# Mutations in an antibody Fv against an Oribacterium DUF5640 protein

A loop glutamate, contacted by both antibody chains, is the most distinctive residue of this site on the DUF5640 domain-containing protein from unclassified Oribacterium. The site also spans strands rich in aliphatic and aromatic side chains. All structures and binding effects described here come from computation, not experiment.

Target: MEDLEGLWSIDEITSYRFKKNGTGALVLPEHSYSFTYTLEEDILEMDFEKEKLRDSTFKVSVVDGVMNLQCLDEFFENEFVLEKSED

Starting design: VH: EVQLQQSGPELVKPGASVKISCKASGYNLIYHPLNWVKQSHGKNLEWIGLILALVDFIRYNQKFKGKATLTVDKSSRTAYMELLSLTSEDSAVYYCARPLDLAKRSQVWGAGTTVTVSS VL: DIQMTQTTSSLSASLGDRVTISCRASQDINNKLHWYQQKPDGTVNLLIFYASRLASGVPSRFSGSGSGTDYSLTISNLEQEDIATYFCQQFVKYPYTFGGGTKLEIK

This is the structural model for those sequences.
């Protein structure tokens, strides 16, 4: 099981926060979007609270402060690489 | 390989509008912010705004509210910027750019789209 | 809005020289600053991010320094390919603003 807790950054604008209680947020400057998530083995499902926002399913791995998310949407092959941030 | 392919040059008349495209390849545009930048000949670069399609987030530089409209077509991986009510002051090169990718320590810019507004 | 000032608009130097380009912010930006190179053909490349971190593929003769409101880009051992215009940009708050650019020419 992957330990996702923390703040993880893709770029200077976009970060993902995960909490142990199965909640998190997509964090932007001056704005954030809350989600709930489940992690079963290496499958991460994120459900954003705002109904019209797209829900996302990823294959996840975490190694040495680096998180890899592989989108499982059938129309897109995409891998995100995120670094754990120092708050 | 990540690339941003911008549409070709535009020659337009004052008062018209123009729609510039920026097509992403090598990544899914939906999950990453996209910046738009204006460069006037002989002038500083100006940030127009950004769009993150995943959450329908758009932020504009106040200077460009009412002038520029940012959209993304999620299925085609294409971002658009529409410029309205063109004047000679809108003649510029317009860039789209992905933010810095922290893990890769790199950033991708489009090659730019020249818009010329003829008086 | 945060104003970014590059007081030197153009600079002429010789091959092999060490040059320093300055950028000043109107308020503290806490190292949230990028340096860009724009080649004569218009191509824009990221050189330095977060004031001092070297981007992938950028030669080590490029370096960034500074803190607070005062930042610098240094190019050691100047080469012909370094003919370009150099811009700083802050990303601490909207709108993300650029300096006016410094055009570097080789004499």
């Amino acid at each position: 099981m992957e330990d996702l807790e923390g703040l993880w950054s893709i770029d200077e604008i976009t970060s993902y926060r995960f909490k142990k209680n199965g909640t998190g947020a997509l964090v932007l400057p001056e704005h954030s979007y809350s989600f709930t998530y489940t992690l079963e083995e290496d499958i991460l499902e994120m459900d954003f609270e705002k109904e019209k926002l797209r829900d996302s399913t990823f294959k996840v791995s975490v190694v040495d402060g680096v998180m890899n998310l592989q989108c499982l949407d059938e129309f897109f092959e995409n891998e995100f690489v995120l670094e754990k941030s120092e708050d | 390989e990540v690339q941003l392919q911008q549409s070709g040059p535009e020659l337009v008349k004052p008062g018209a509008s123009v729609k510039i495209s920026c097509k992403a390849s090598g990544y899914n545009l939906i999950y990453h912010p996209l910046n738009w930048v204006k460069q006037s000949h002989g002038k500083n670069l100006e940030w127009i705004g950004l769009i993150l399609a995943l959450v329908d987030f758009i932020r504009y530089n106040q200077k460009f509210k009412g002038k520029a409209t940012l959209t993304v077509d999620k299925s085609s991986r294409t971002a658009y910027m529409e410029l309205l009510s063109l004047t000679s002051e809108d003649s510029a090169v317009y860039y789209c750019a992905r933010p810095l990718d922290l893990a890769k320590r790199s950033q991708v810019w489009g090659a730019g789209t020249t818009v010329t507004v003829s008086s | 809005d945060i104003q970014m000032t590059q007081t030197t608009s153009s600079l002429s130097a010789s091959l092999g020289d060490r040059v320093t380009i300055s950028c000043r912010a109107s308020q503290d930006i806490n190292n949230k600053l990028h340096w860009y190179q724009q080649k004569p053909d218009g191509t824009v490349n990221l050189l330095i991010f977060y004031a001092s971190r070297l981007a992938s593929g950028v030669p080590s003769r490029f370096s960034g320094s500074g803190s607070g409101t005062d930042y610098s880009l240094t190019i050691s051992n100047l080469e012909q390919e370094d003919i370009a215009t150099y811009f700083c940009q802050q990303f601490v708050k909207y709108p993300y603003t650029f300096g006016g650019g410094t055009k570097l020419e080789i004499k």

Binder residues are marked HC (heavy chain) or LC (light chain) and numbered sequentially along each chain. Unmarked residues belong to the target.

1. The first mutant combines HC Asn35→Leu, HC Pro99→Leu and HC Leu102→Pro. Originally the asparagine grazes Ile13, the proline meets Asp11 and Ile13, and the leucine lies along Ser9–Asp11, hydrogen-bonding backbone to backbone with Ile10. The set is predicted to be tolerated but is not kept. HC Pro102, lacking an amide hydrogen, loses that bond, while HC Leu99 adds Glu12 contact, perhaps compensating.

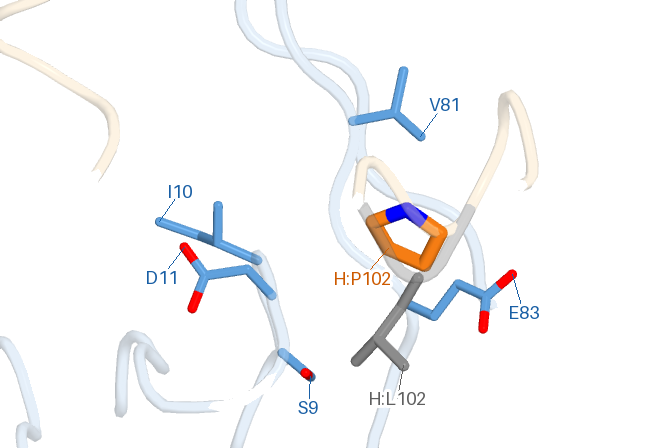
HC Leu102→Pro is shown by Ser9, Ile10 and Asp11, with the old side chain gray, the new orange and target residues blue. In every panel, a dashed line is a polar contact in that particular model; the text counts only contacts that most of the models share.

2. HC Leu50→Phe, HC Leu52→Pro, HC Pro99→Ala and LC Tyr94→Thr alter residues touching, respectively, Ile13 (faintly), Leu28, Asp11 and Ile13, and Pro29 and Glu30. Predicted affinity falls. The phenylalanine settles against Ile13, but the three smaller residues each surrender contact, which probably outweighs that gain.

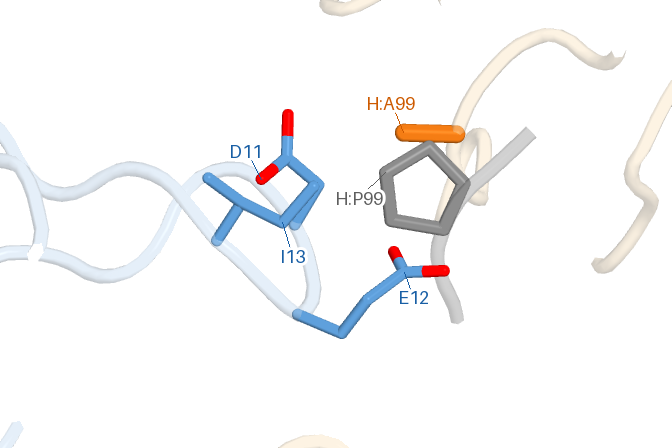
HC Pro99→Ala appears with Asp11, Glu12 and Ile13.

3. Next come HC Tyr27→Ser, near Asn78; HC His32→Ser, against Ile10 and Phe80; HC Leu52→Ile, against Leu28; and HC Leu102→Arg, along Ser9–Asp11. This mutant ranks lower than the start. HC Ser32 misses Phe80, and HC Arg102 makes only a hydrogen bond to Ser9, suggesting a cost in nonpolar packing.

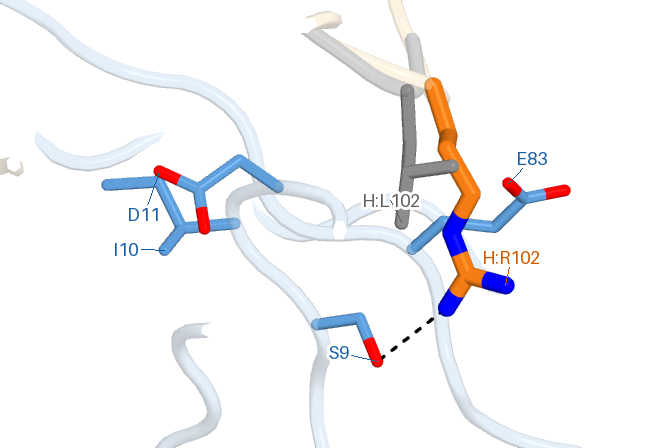
HC Leu102→Arg is drawn beside Ser9, Ile10 and Asp11.

4. HC His32→Glu, HC Phe57→Arg and LC Phe91→Asn remove rings that cover Ile10 and Phe80, Leu28 and Tyr33, and Glu12, respectively. By the model, this mutant is far less likely to bind. It cannot be placed reliably, so its contacts are unknown, but charges plausibly suit the hydrophobic patches poorly.

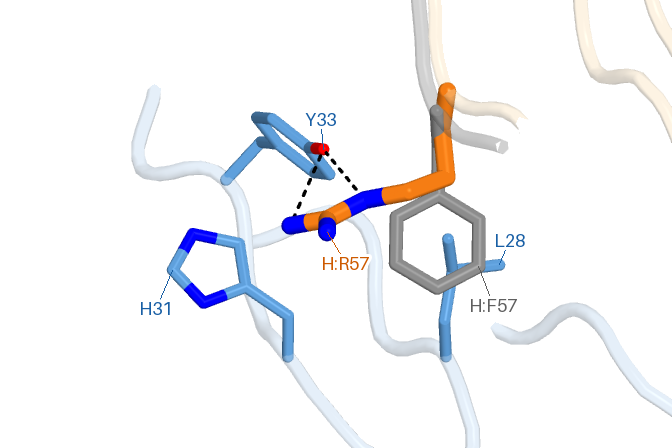
HC Phe57→Arg is shown with Leu28, His31 and Tyr33.

5. HC Tyr27→Phe and HC Asn28→Thr change residues beside Asn78, the latter also touching Phe76, while LC Lys93→Thr replaces one without a steady partner. Predicted affinity is essentially unchanged, and the start is retained. The threonines hydrogen-bond to Asn78 and Glu30, respectively, perhaps merely replacing bonds to water.

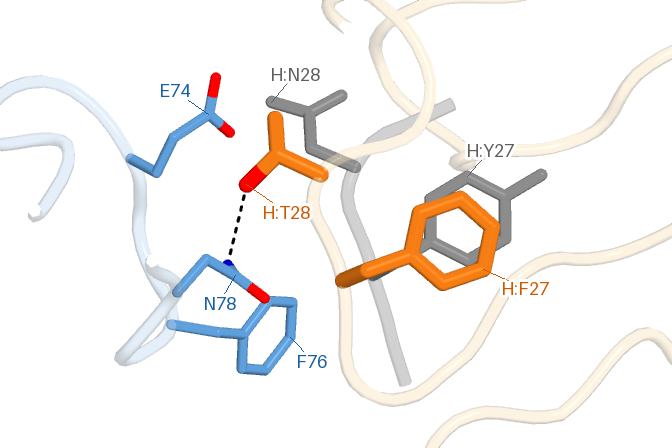
HC Asn28→Thr and HC Tyr27→Phe appear near Phe76 and Asn78.

6. HC Tyr27→Leu, HC Ile30→Ser and HC Asn35→Arg replace CDR-H1 residues that graze Asn78, rest on Phe76 and graze Ile13, respectively. The combination is predicted to be damaging. HC Arg35 forms a salt bridge with Glu12, which may not repay the lost Phe76 packing and the cost of desolvating a charge.

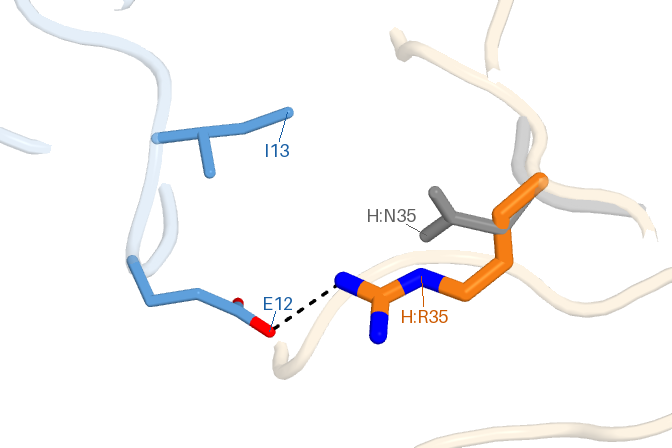
HC Asn35→Arg is drawn with Glu12 and Ile13.

7. This mutant carries HC Asn28→Gln, at Phe76 and Asn78; HC Tyr31→Gly, at Phe80; and HC Leu50→Glu and HC Arg59→Leu, which replace light contacts with Ile13 and Glu30. Predicted affinity falls sharply. HC Gln28 shifts onto Phe80, which HC Gly31 scarcely reaches. Removing the ring and placing a carboxylate beside Ile13 are both plausible causes.

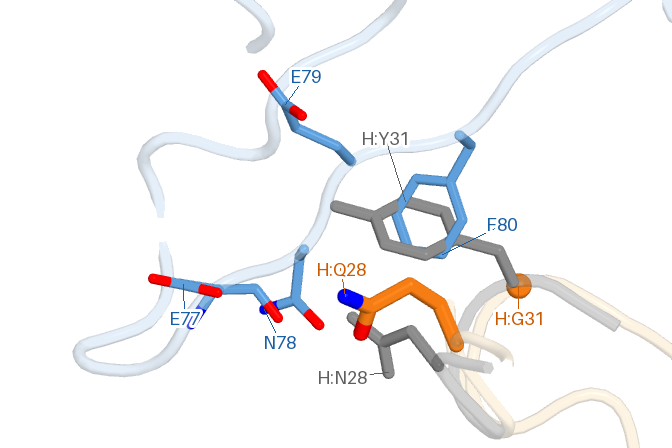
HC Asn28→Gln and HC Tyr31→Gly appear by Asn78 and Phe80, with the old binder superimposed on the new pose.

8. HC Leu52→Gln and HC Phe57→Trp change two CDR-H2 residues resting on Leu28, the second also on Tyr33. The pair ranks lower. Both retain those partners and the tryptophan adds Pro29 and His31, so contacts alone do not explain the result. A polar amide may be unfavorable against Leu28.

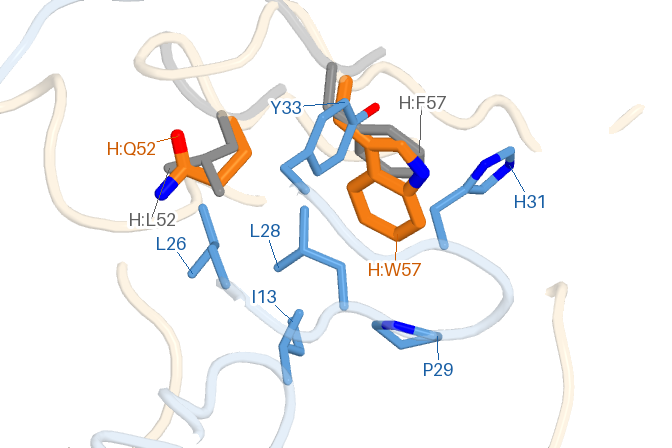
HC Phe57→Trp and HC Leu52→Gln are shown with Leu28, Pro29, His31 and Tyr33.

9. HC Tyr31→Lys, HC Val55→Leu and LC Phe91→Leu alter the partners of Phe80, the Leu26/Tyr33/Leu53 cluster and Glu12, respectively. They are predicted to be harmless, leaving the start as the best design so far. Each keeps its partners, and HC Lys31 adds a salt bridge to Glu74. Its methylene groups may stand in for the ring.

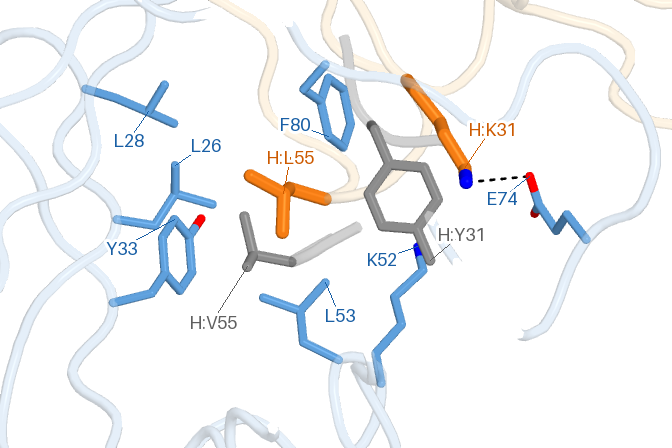
HC Val55→Leu and HC Tyr31→Lys appear with Leu26, Tyr33, Leu53, Glu74 and Phe80.

10. HC Arg59→Ser and HC Asp101→Glu, at marginal contacts with Glu30 and Ile10, accompany HC Leu102→Pro along Ser9–Asp11. The mutant ranks level with the start and is set aside. HC Pro102 now meets Asp11 and Glu83, again suggesting that the backbone bond to Ile10 is dispensable.

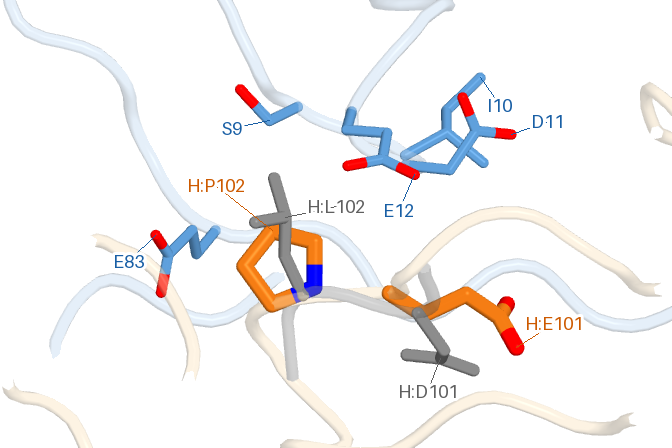
HC Leu102→Pro and HC Asp101→Glu are drawn near Ile10, Asp11 and Glu83.

11. HC Leu100→Ile changes a CDR-H3 residue whose backbone hydrogen-bonds to Glu12, and LC Tyr94→Phe changes a ring against Pro29 and Glu30. Predicted affinity rises, making this the best design so far. Those contacts persist, and HC Ile100 also presses against Glu12. Closer fit there or removal of the hydroxyl could be responsible.

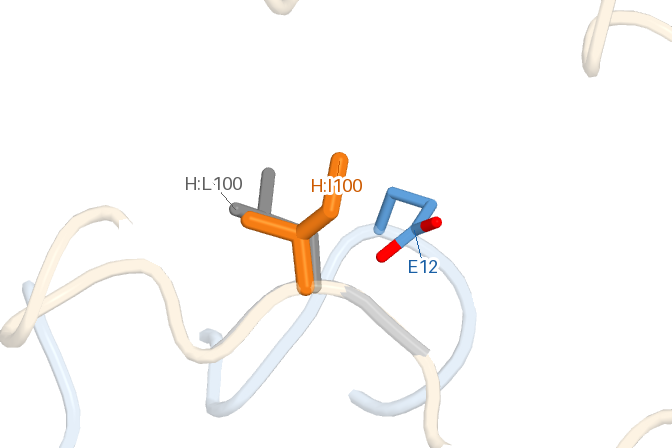
HC Leu100→Ile is shown beside Glu12.

12. HC Phe57→Tyr, on Leu28 and Tyr33, joins HC Asp101→Asn, marginally at Ile10, and two mutations without steady contacts, HC Arg105→Lys and LC Asn30→Asp. The set is predicted to be advantageous and is carried forward. HC Tyr57 preserves the packing and hydrogen-bonds to the Pro29 backbone, while HC Asn101 grazes Asn78. The new bond may help, as may removing a charge near this acidic target.

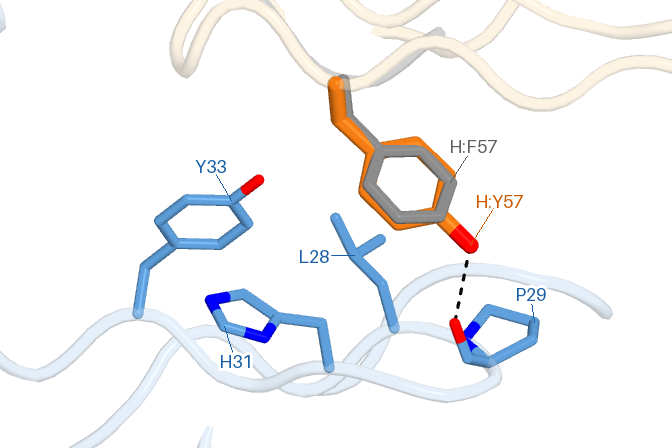
HC Phe57→Tyr appears with Leu28, Pro29 and Tyr33.

13. HC Pro33→Met and HC Leu102→Tyr enlarge residues touching Ile13 and Ser9–Asp11, respectively. Predicted affinity holds steady, and neither is kept. The methionine stays on Ile13, while the tyrosine bonds to the backbones of Ile10 and Glu12 and reaches Glu83. These added contacts bring no evident net benefit.

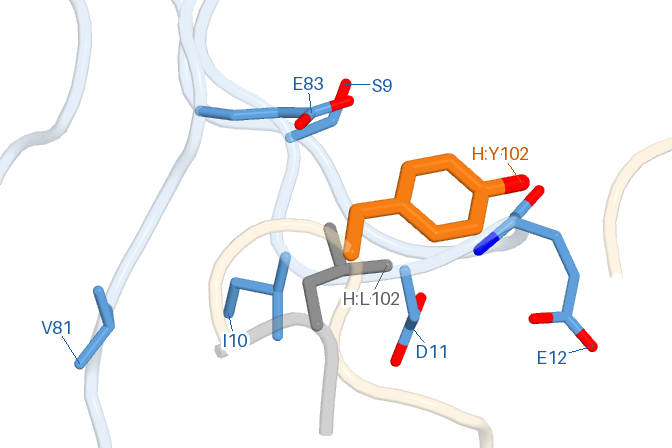
HC Leu102→Tyr is drawn with Ile10, Asp11, Glu12 and Glu83.

14. Two reversions, HC Ile100→Leu at Glu12 and LC Phe94→Tyr at Pro29 and Glu30, come with HC Asn101→Leu near Asn78. Together they are predicted to be harmful. HC Leu100 keeps its backbone bond but loses its packing against Glu12, and HC Leu101 only brushes Ile10 and Asp11. Undoing mutant 11 probably contributes.

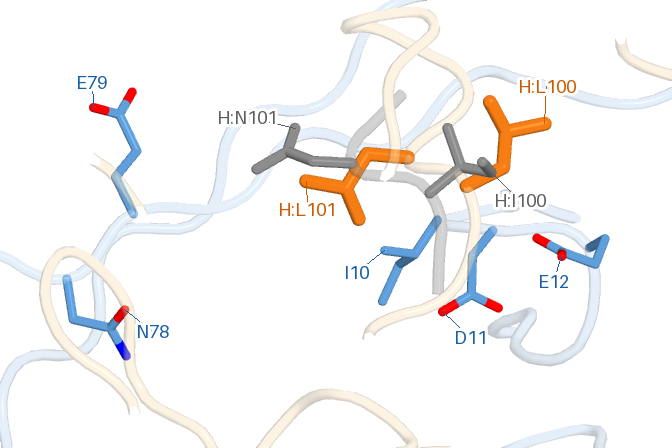
HC Ile100→Leu and HC Asn101→Leu are shown by Ile10, Asp11, Glu12 and Asn78.

15. HC Asn28→Asp changes a residue now touching Phe76 and hydrogen-bonded to Glu74 and Glu79. With it come HC Leu50→Phe, near Ile13, and HC Ala103→Pro, on Val81. The mutant ranks lower, although the latter two gain contact. HC Asp28 turns to Arg54 and Asn78 but lies close to Asp55, where repulsion may offset its salt bridge.

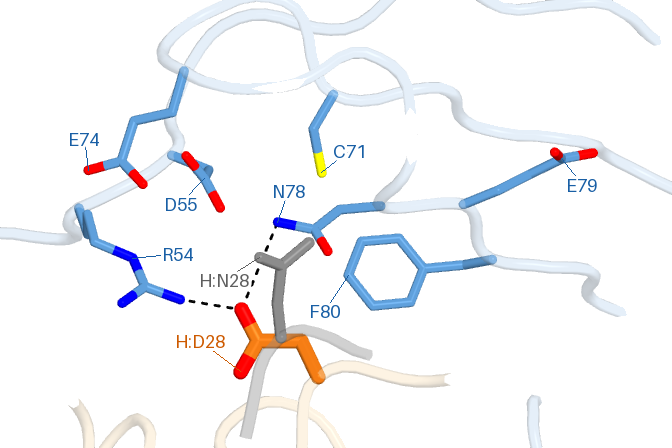
HC Asn28→Asp appears among Arg54, Asp55, Asn78 and Glu79.

16. HC Asn28→Ala removes the same hydrogen-bonding amide, alongside HC Pro33→Ala on Ile13 and HC Lys104→Glu at the edge of Glu77 and Asn78. By the model, binding is more likely, and all three are kept. HC Ala28 meets Asn78, HC Ala33 retains Ile13, and HC Glu104 reaches Val81, while Glu77 bonds to HC Gly26 and HC Arg77. Smaller side chains may let CDR-H1 settle differently.

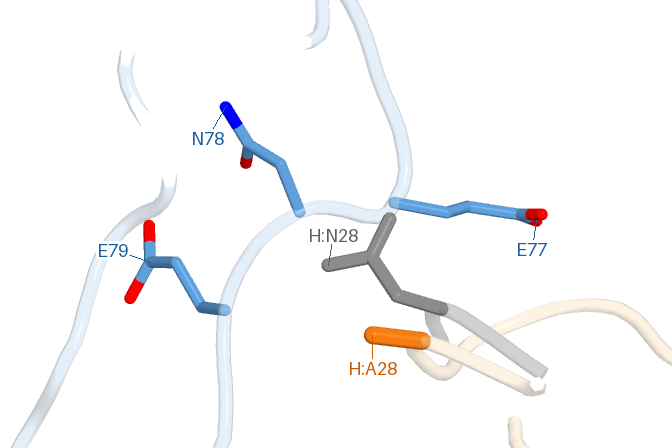
HC Asn28→Ala is shown by Glu77, Asn78 and Glu79, with the old binder superimposed on the new pose.

17. HC Ala28→Asn, HC Ala33→Pro and HC Ile100→Leu revert residues that touch Asn78, Ile13 and, now only faintly, Ile10–Glu12. Predicted affinity falls. The proline adds Thr14 and the leucine's backbone bonds to Glu12, but the Asn78 contact and a hydrogen bond from HC Asn101 to Val81 disappear, losses that may matter more.

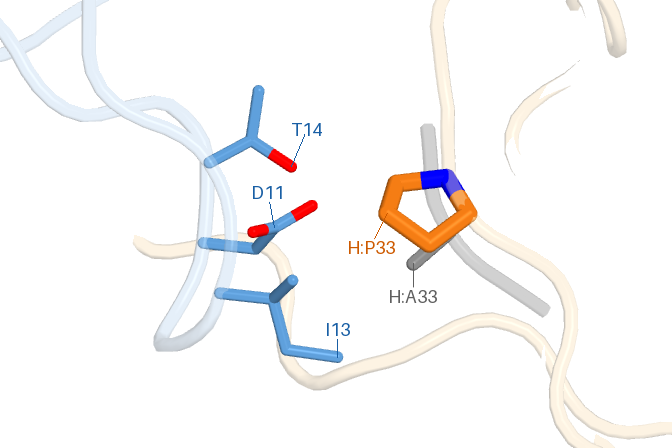
HC Ala33→Pro is drawn with Asp11, Ile13 and Thr14.

Mutant 16, which inherits the mutations of mutants 11 and 12, is the best overall. It ranks far higher than the start, with a confidently predicted interface.

Final design: VH: EVQLQQSGPELVKPGASVKISCKASGYALIYHALNWVKQSHGKNLEWIGLILALVDYIRYNQKFKGKATLTVDKSSRTAYMELLSLTSEDSAVYYCARPINLAEKSQVWGAGTTVTVSS VL: DIQMTQTTSSLSASLGDRVTISCRASQDIDNKLHWYQQKPDGTVNLLIFYASRLASGVPSRFSGSGSGTDYSLTISNLEQEDIATYFCQQFVKFPYTFGGGTKLEIK

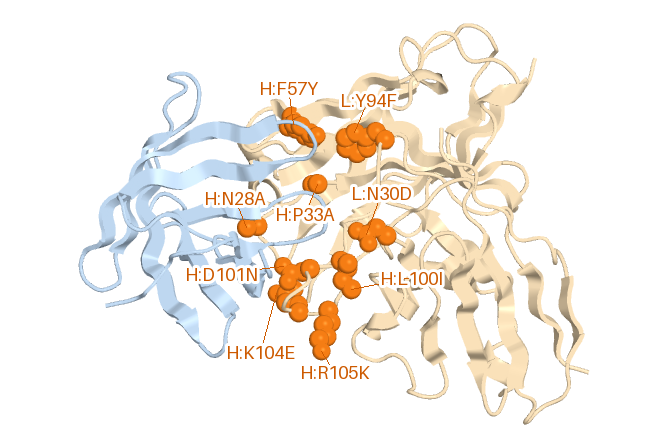
The final complex shows the target in pale blue, the binder in pale orange and side chains that differ from the start as orange spheres.

The predictions favor hydrophobic coverage of the target's strands: HC Tyr31 on Phe58, Cys71 and Phe80, HC Leu52 on Leu28, and an aliphatic residue such as HC Val55 among Leu26, Tyr33 and Leu53. HC Tyr57 supplies both a ring for Leu28 and a hydrogen bond to Pro29, which LC Phe94 also covers. Around Glu12, the favored arrangement has LC His34 hydrogen-bonding, LC Phe91 packing and HC Ile100 nearby, with HC His32 on Ile10. Small side chains at HC 28 and HC 33 and a neutral amide at HC 101 accompany gains, while HC Arg77 and LC Arg53 pair with Glu77 and Glu83. HC 102 accepts leucine, proline or tyrosine.

Because no mutation is tested alone, these preferences are inferences. The predictions disfavor stripping bulk from HC 31 or HC 32, setting charged or amide side chains against Leu28 or a carboxylate against Ile13, and bringing an acid close to Asp55. An extra contact or salt bridge does not by itself ensure higher predicted affinity.